# Reading a minibinder interface on an anti-sigma factor antagonist

A tyrosine in a loop near the target's C-terminal end offers a binder both an aromatic ring to lean on and a hydroxyl to hydrogen-bond with. The target is an anti-sigma factor antagonist from Spirochaetota, and the binder is a 72-residue minibinder that meets it with two helices.

Target sequence: MELKIRKNGDVYIIDVNGEMDLYNSYKLKELVMKMLEKNVQSFIINLEQVDYIDSSGIGALIYICSTVKKMNLKLAITNIHGSVKKVIELTKLMGYFPITNSIEEALQQMEG

Starting binder sequence: NEFEGLGPGERERAIEKKAAFVKKELLKLARAVIRRLKREGVPRAEVRRNARKLFSFVDTSVPILLDDRRNQ

Here is the predicted structure of the unmutated complex.
């Protein structure tokens, strides 16, 4: 798993590349926690390059989503597809996660 | 909110039912990973360590989901 950070205005975009599995999902969680310590207020997690997720990956996303929500900060998860989208649908977490269809859509929602 | 419009008792039952369903599906995913590791010939000690991690993520996630939904 590689993680790249981009900035668009005050919004931080995290590009996740590779599988979200038991060996690496903690890295995304730890990155977000460090960014929160640095007062980052708005996050987009871009899963465009993620073709596989397991229960530890879902657990990391749940933890991140819960933490950002409790701090009354903004989060979007975008570009879910293939087996990742199917896993989120089958676990009935589509309504729990702040899913958007694109980075542009997420940015627009964060403006308003 | 997927629970809006429900009375307090009805809302609590829906939250618990959803969490139980999510737990069941997350356990299925964890078991599928474990089966794959065995098929790939991963040593039994490593399979056991990874199984513990996978089930721990499930055990951690369900209380988070319940707490978040109850506080909405």
């Amino acid at each position: 798993m590689e993680l790249k950070i981009r900035k668009n205005g005050d919004v931080y975009i995290i590009d996740v590349n590779g599988e979200m599995d038991l060996y690496n999902s903690y890295k995304l969680k730890e990155l977000v926690m460090k960014m929160l310590e640095k007062n980052v207020q708005s996050f987009i997690i871009n899963l465009e390059q993620v073709d596989y997720i397991d229960s530890s990956g879902i657990g990391a996303l749940i933890y991140i989503c819960s933490t950002v929500k409790k701090m009354n900060l903004k989060l979007a998860i975008t570009n879910i597809h293939g087996s990742v989208k199917k896993v989120i649908e089958l676990t009935k977490l589509m309504g729990y996660f702040p899913i958007t269809n694109s980075i542009e859509e997420a940015l627009q929602q964060m403006e308003g | 909110n997927e629970f809006e419009g429900l009375g307090p008792g009805e809302r609590e039952r829906a939250i618990e039912k959803k969490a139980a369903f999510v737990k069941k599906e997350l356990l299925k995913l964890a078991r599928a990973v474990i089966r794959r590791l065995k098929r790939e010939g991963v040593p039994r000690a490593e399979v056991r360590r990874n199984a513990r991690k996978l089930f721990s993520f499930v055990d951690t996630s369900v209380p988070i989901l319940l707490d978040d939904r109850r506080n909405q």

All structures and binding effects described here are computed, and none has been measured.

That tyrosine is target Y96. At the start, binder helix 2 runs from target L22 and Y23, past S56 and I62, to Y96, while helix 1 covers target D54, I58, V87 and T91 to L93. Each mutant is built on the incumbent, the best design so far, and compared with it. Substitutions always refer to the binder.

## The surface around target Y96, I62 and I58

D68->F, in helix 2, underperforms the starting design in silico. The aspartate hydrogen-bonds to target S66 and Y96, whereas phenylalanine lies against target K69 and Y96 and can make neither bond. Contacts also shift elsewhere, including loss of the salt bridge from binder D67 to target K70. The new packing apparently cannot repay the lost polar interactions.

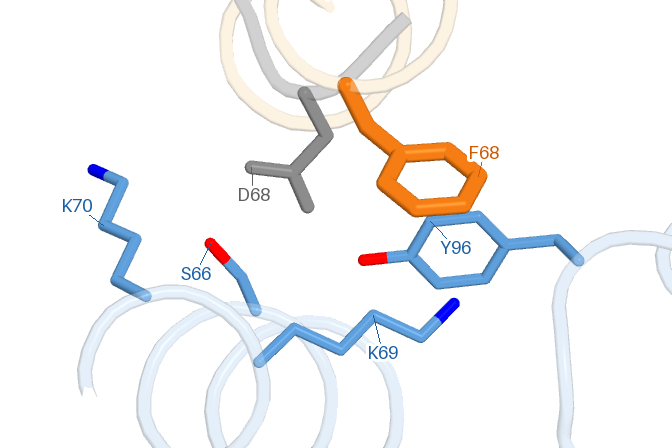
D68->F beside target S66, K69, K70 and Y96, with the old side chain gray, the new one orange and target residues blue. Throughout, dashed lines are the polar contacts of just the one model drawn; the text goes by what most predictions agree on, which may be fewer bonds.

L26->N, in helix 1, underperforms by a wide margin. Leucine rests against target I58, and with asparagine the binder can no longer be placed reliably. A polar amide is probably a poor partner for this hydrophobic surface.

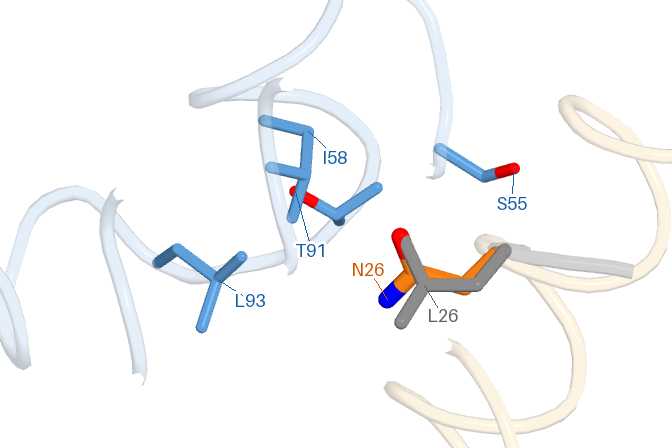
L26->N with target S55, I58, T91 and L93.

With I64->T, in helix 2, the mutant underperforms. Isoleucine spans target I62 and Y63, but the smaller threonine reaches only I62. Binder R36 gains a hydrogen bond to target Y52 and binder S61 meets target I62, yet these seem not to offset the reduced nonpolar coverage.

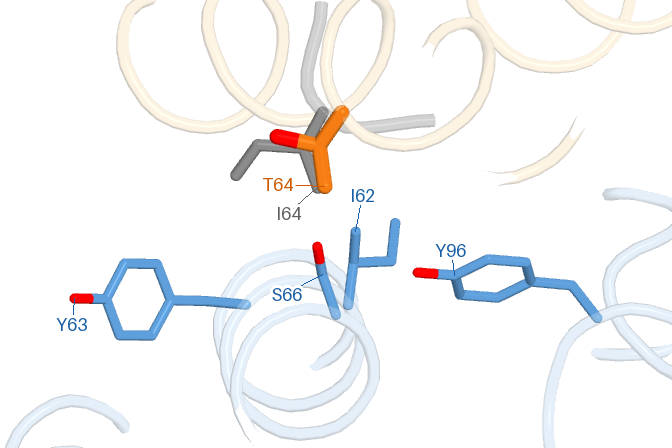
I64->T near target I62, Y63, S66 and Y96.

V58->S, also in helix 2, falls far behind the incumbent. Valine only grazes target S55, yet the serine mutant has no dependable predicted binding mode. So slight a contact does not explain the result; valine may instead support the binder's own fold.

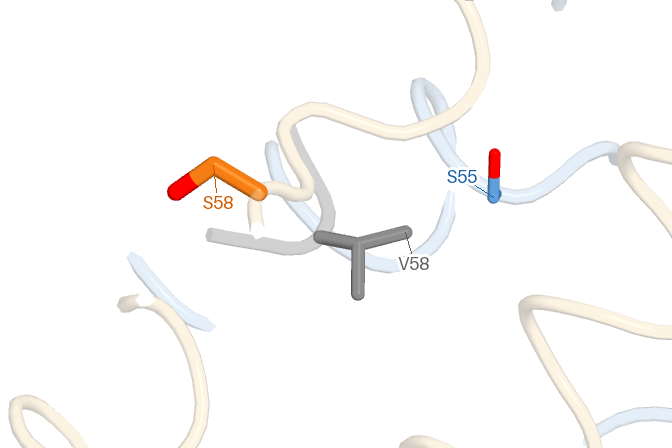
V58->S near target S55, with the mutant laid onto the earlier design's pose.

P63->A greatly outperforms the starting design in silico and becomes the incumbent. Neither residue keeps a steady hold on the target, so contacts offer no explanation. Proline lacks the backbone NH needed for helical hydrogen bonding, and alanine plausibly steadies helix 2 just ahead of binder I64 and L65.

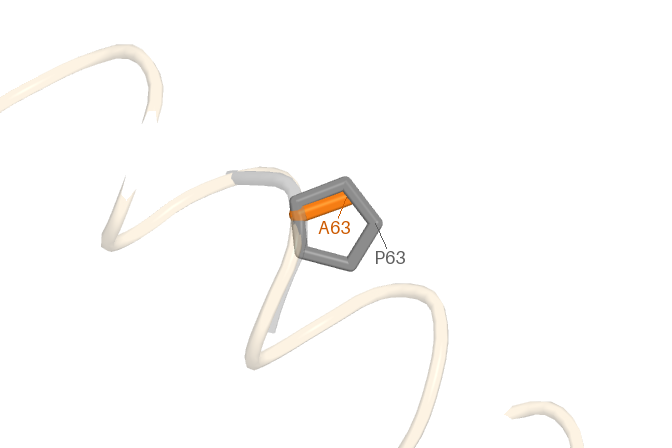
P63->A, with no target residue close enough to be drawn.

## The loop at target L93

L65->T, in helix 2, underperforms the new incumbent. Leucine touches target I62, L93 and Y96, bridging a helix and a loop. Threonine keeps I62 and Y96 but loses L93, and is probably too small and polar for this patch.

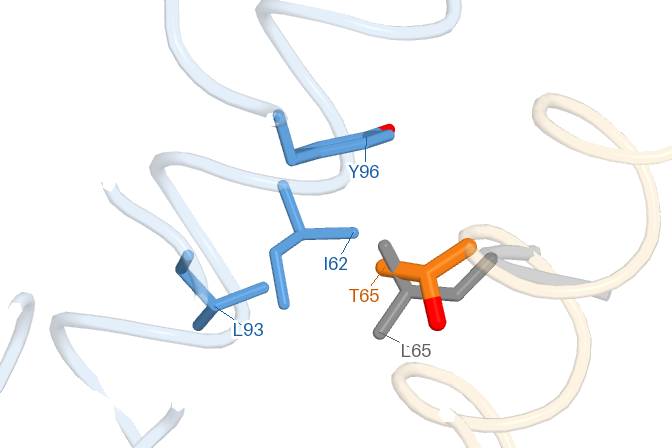
L65->T among target I62, L93 and Y96.

On helix 1, V22->Y also underperforms. Valine sits against target L93, and tyrosine keeps that contact while adding target K92. Touching more residues is no guarantee of a better fit: the large ring and its hydroxyl may be awkward to accommodate here.

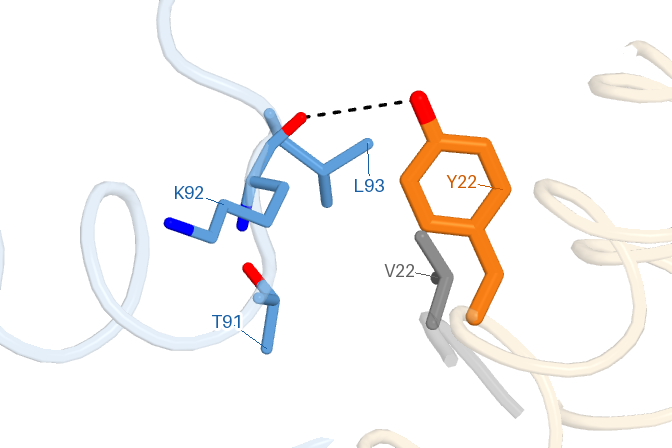
V22->Y beside target T91, K92 and L93.

## The region of target L22, Y52 and S56

N50->F, in helix 2, underperforms heavily. Asparagine lies against target L22 and hydrogen-bonds to target Y23. Phenylalanine touches both but forms no hydrogen bond, so either the missing bond or the added bulk could be responsible.

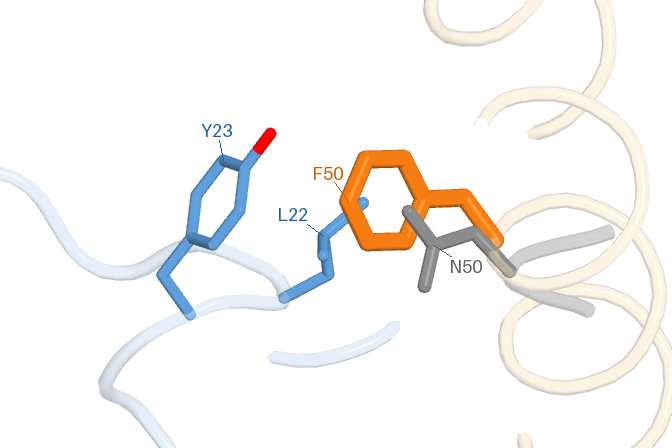
N50->F next to target L22 and Y23.

A large drop in predicted performance follows R36->A, in helix 1. Arginine only brushes target E19 and Y52, and alanine makes no lasting contact. These light contacts hardly account for the size of the drop, though longer-range attraction to acidic target E19 might contribute.

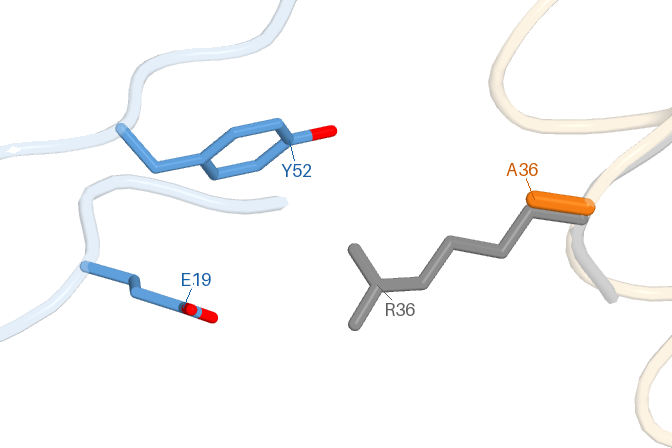
R36->A with target E19 and Y52.

F57->E, in helix 2, outperforms the incumbent by a wide margin and is carried forward with P63->A. Phenylalanine simply rests on target S56, while glutamate both packs against it and hydrogen-bonds to it. The gain could come from that bond or from removing a bulky ring beside a small polar residue. It comes despite loss of the hydrogen bond between binder N50 and target Y23.

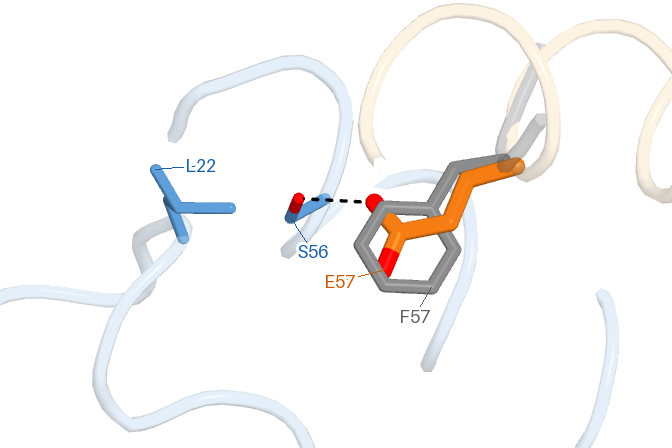
F57->E near target L22 and S56.

## The loops flanking the target's central helix

F21->W, in helix 1, performs on a par with the incumbent and is not kept. Phenylalanine here contacts target K92. Tryptophan adds target T91 and a hydrogen bond to the backbone of target L90, with no net predicted benefit. Either aromatic seems adequate.

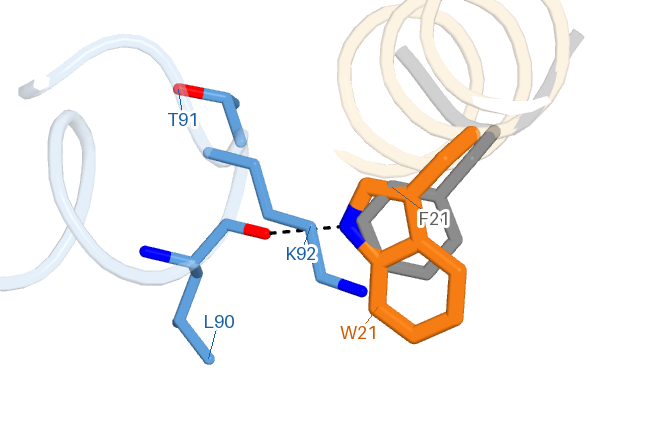
F21->W against target L90, T91 and K92.

R36->M underperforms in silico. The incumbent's arginine lightly touches target Y52, and methionine has no persistent partner. Since both a short and a long neutral side chain fall behind, arginine's charged, hydrogen-bonding tip is probably what matters.

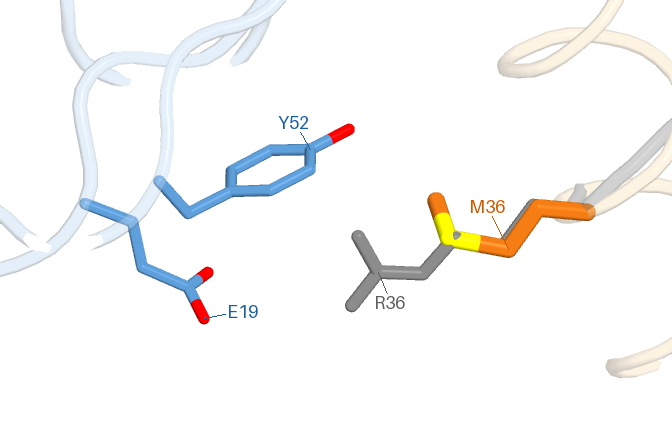
R36->M with target E19 and Y52.

L65->I leaves performance essentially unchanged, so leucine stays. Isoleucine holds target I62 and Y96 but loses L93, while binder S61 picks up target I62. Threonine loses the same L93 contact and fares worse than leucine, which suggests that hydrophobic bulk counts for more than that particular contact.

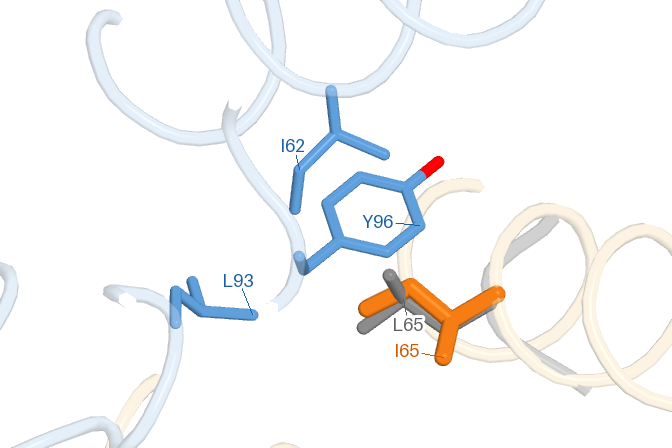
L65->I among target I62, L93 and Y96.

N50->I draws level with the incumbent and is not adopted. Both side chains lie against target L22, and the bond to target Y23 is already absent in this background. Nonpolar character is thus tolerated, and phenylalanine's trouble may be its size, although the different backgrounds blur the comparison. Binder E57 also loses its packing against target S56, at no evident cost.

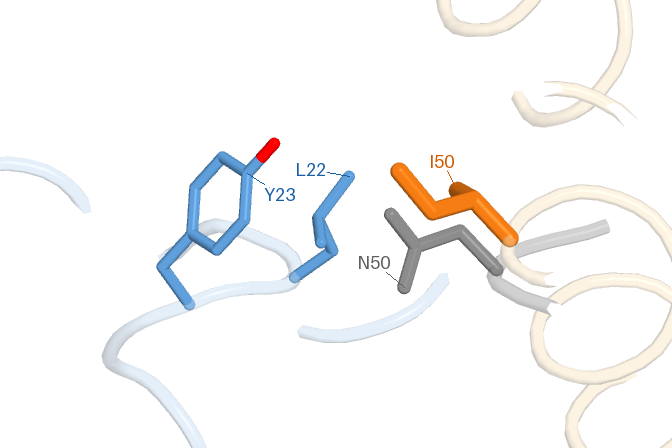
N50->I next to target L22 and Y23.

A30->H, in helix 1, underperforms severely. Both residues make only glancing contact with target S55, and binder R36 even gains a salt bridge to target E19. The contacts leave the outcome unexplained, but there may be too little room for a ring where a methyl group fits.

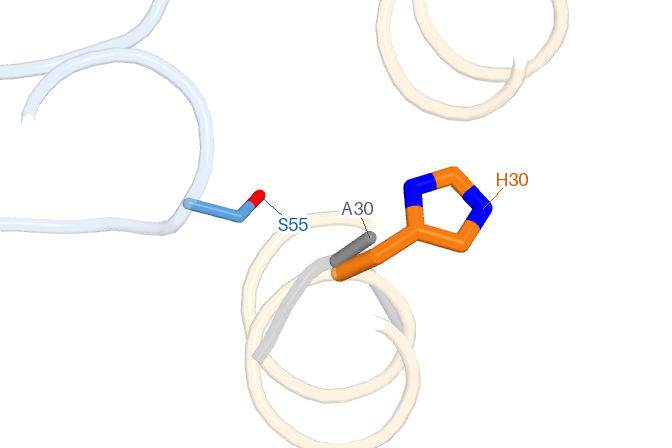
A30->H beside target S55.

V22->I makes no appreciable difference, and valine remains. Each meets target L93. Taken with the tyrosine mutant, this suggests a position suited to compact, branched aliphatic side chains.

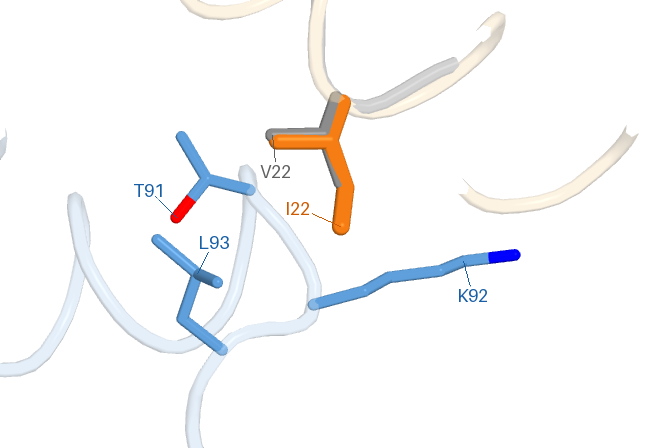
V22->I beside target T91, K92 and L93.

## Along binder helix 2

R69->W outperforms the incumbent in silico and joins P63->A and F57->E. Arginine scarcely reaches target Y96, whereas tryptophan packs against it. The broad indole likely gives the tyrosine ring a better surface to meet. Binder K18 also gains a hydrogen bond to the backbone of target K92, which may contribute.

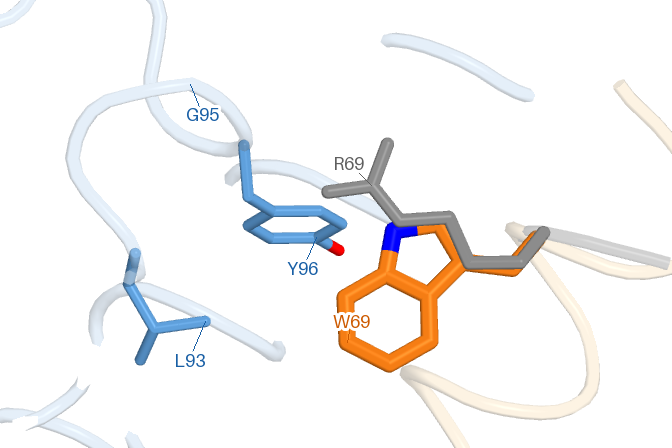
R69->W near target L93, G95 and Y96.

The charge reversal E46->R roughly ties with this incumbent and is left out. Glutamate by now only skims target Y23, and arginine finds no steady contact. Binder L29 loses touch with target V87 without apparent penalty. Charge at position 46 seems to matter little.

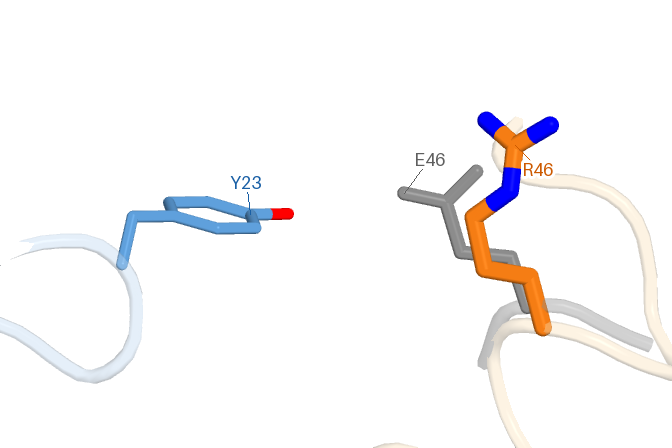
E46->R with target Y23.

E57->M neither outperforms nor underperforms, so glutamate is retained. Methionine packs against target S56 without the hydrogen bond. Nearby, binder L54 gains contact with target L22 as binder K53 loses its bond to that residue's backbone. The gain from F57->E therefore probably owes more to replacing a rigid ring with a flexible chain than to the hydrogen bond.

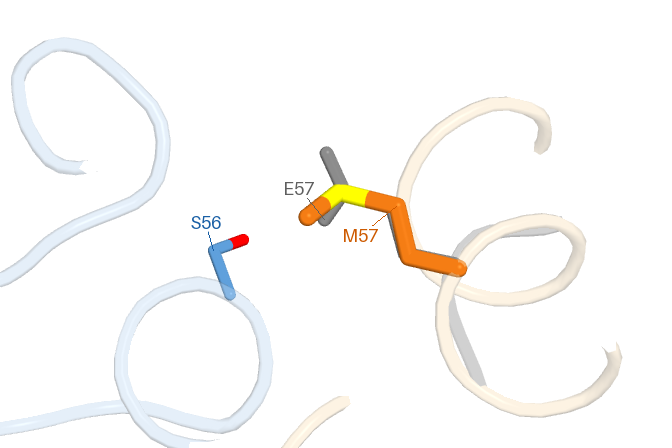
E57->M beside target S56.

## The whole interface

The best design overall carries F57->E/P63->A/R69->W. It far outperforms the starting design in silico, and its interface is predicted with confidence.

Final binder sequence: NEFEGLGPGERERAIEKKAAFVKKELLKLARAVIRRLKREGVPRAEVRRNARKLFSEVDTSVAILLDDWRNQ

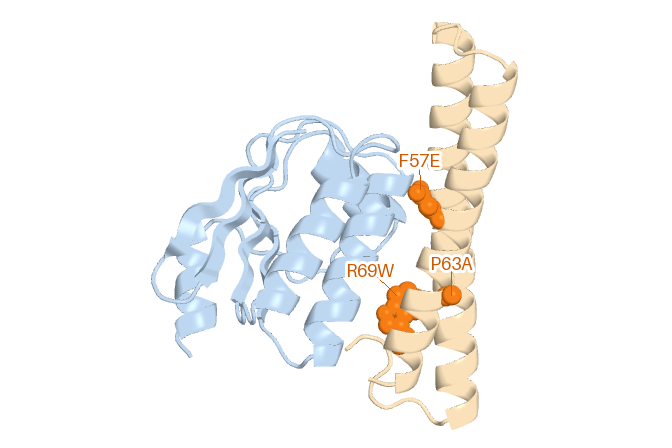
The final complex, with the target pale blue, the binder pale orange and the side chains that differ from the start as orange spheres.

Against this target, the predictions favor a hydrophobic center: binder L26 on target I58, binder I64 on target I62 and Y63, leucine or isoleucine at binder position 65, and valine or isoleucine at position 22 facing target L93. Target Y96 is best served in two ways, by a hydrogen bond from binder D68, which also bonds to target S66, and by aromatic packing from binder W69.

Elsewhere on the binder, they favor arginine at 36 near target Y52, and a flexible glutamate or methionine at 57 over target S56. Alanine at 30, valine at 58 and alanine at 63 are preferred despite little or no target contact.

They disfavor proline at 63, small polar replacements at 26, 58, 64 and 65, and the neutral replacements tried at 36. Rings need careful placement: they suit binder positions 21 and 69, but those tried at 22, 30, 50, 57 and 68 are predicted to be liabilities.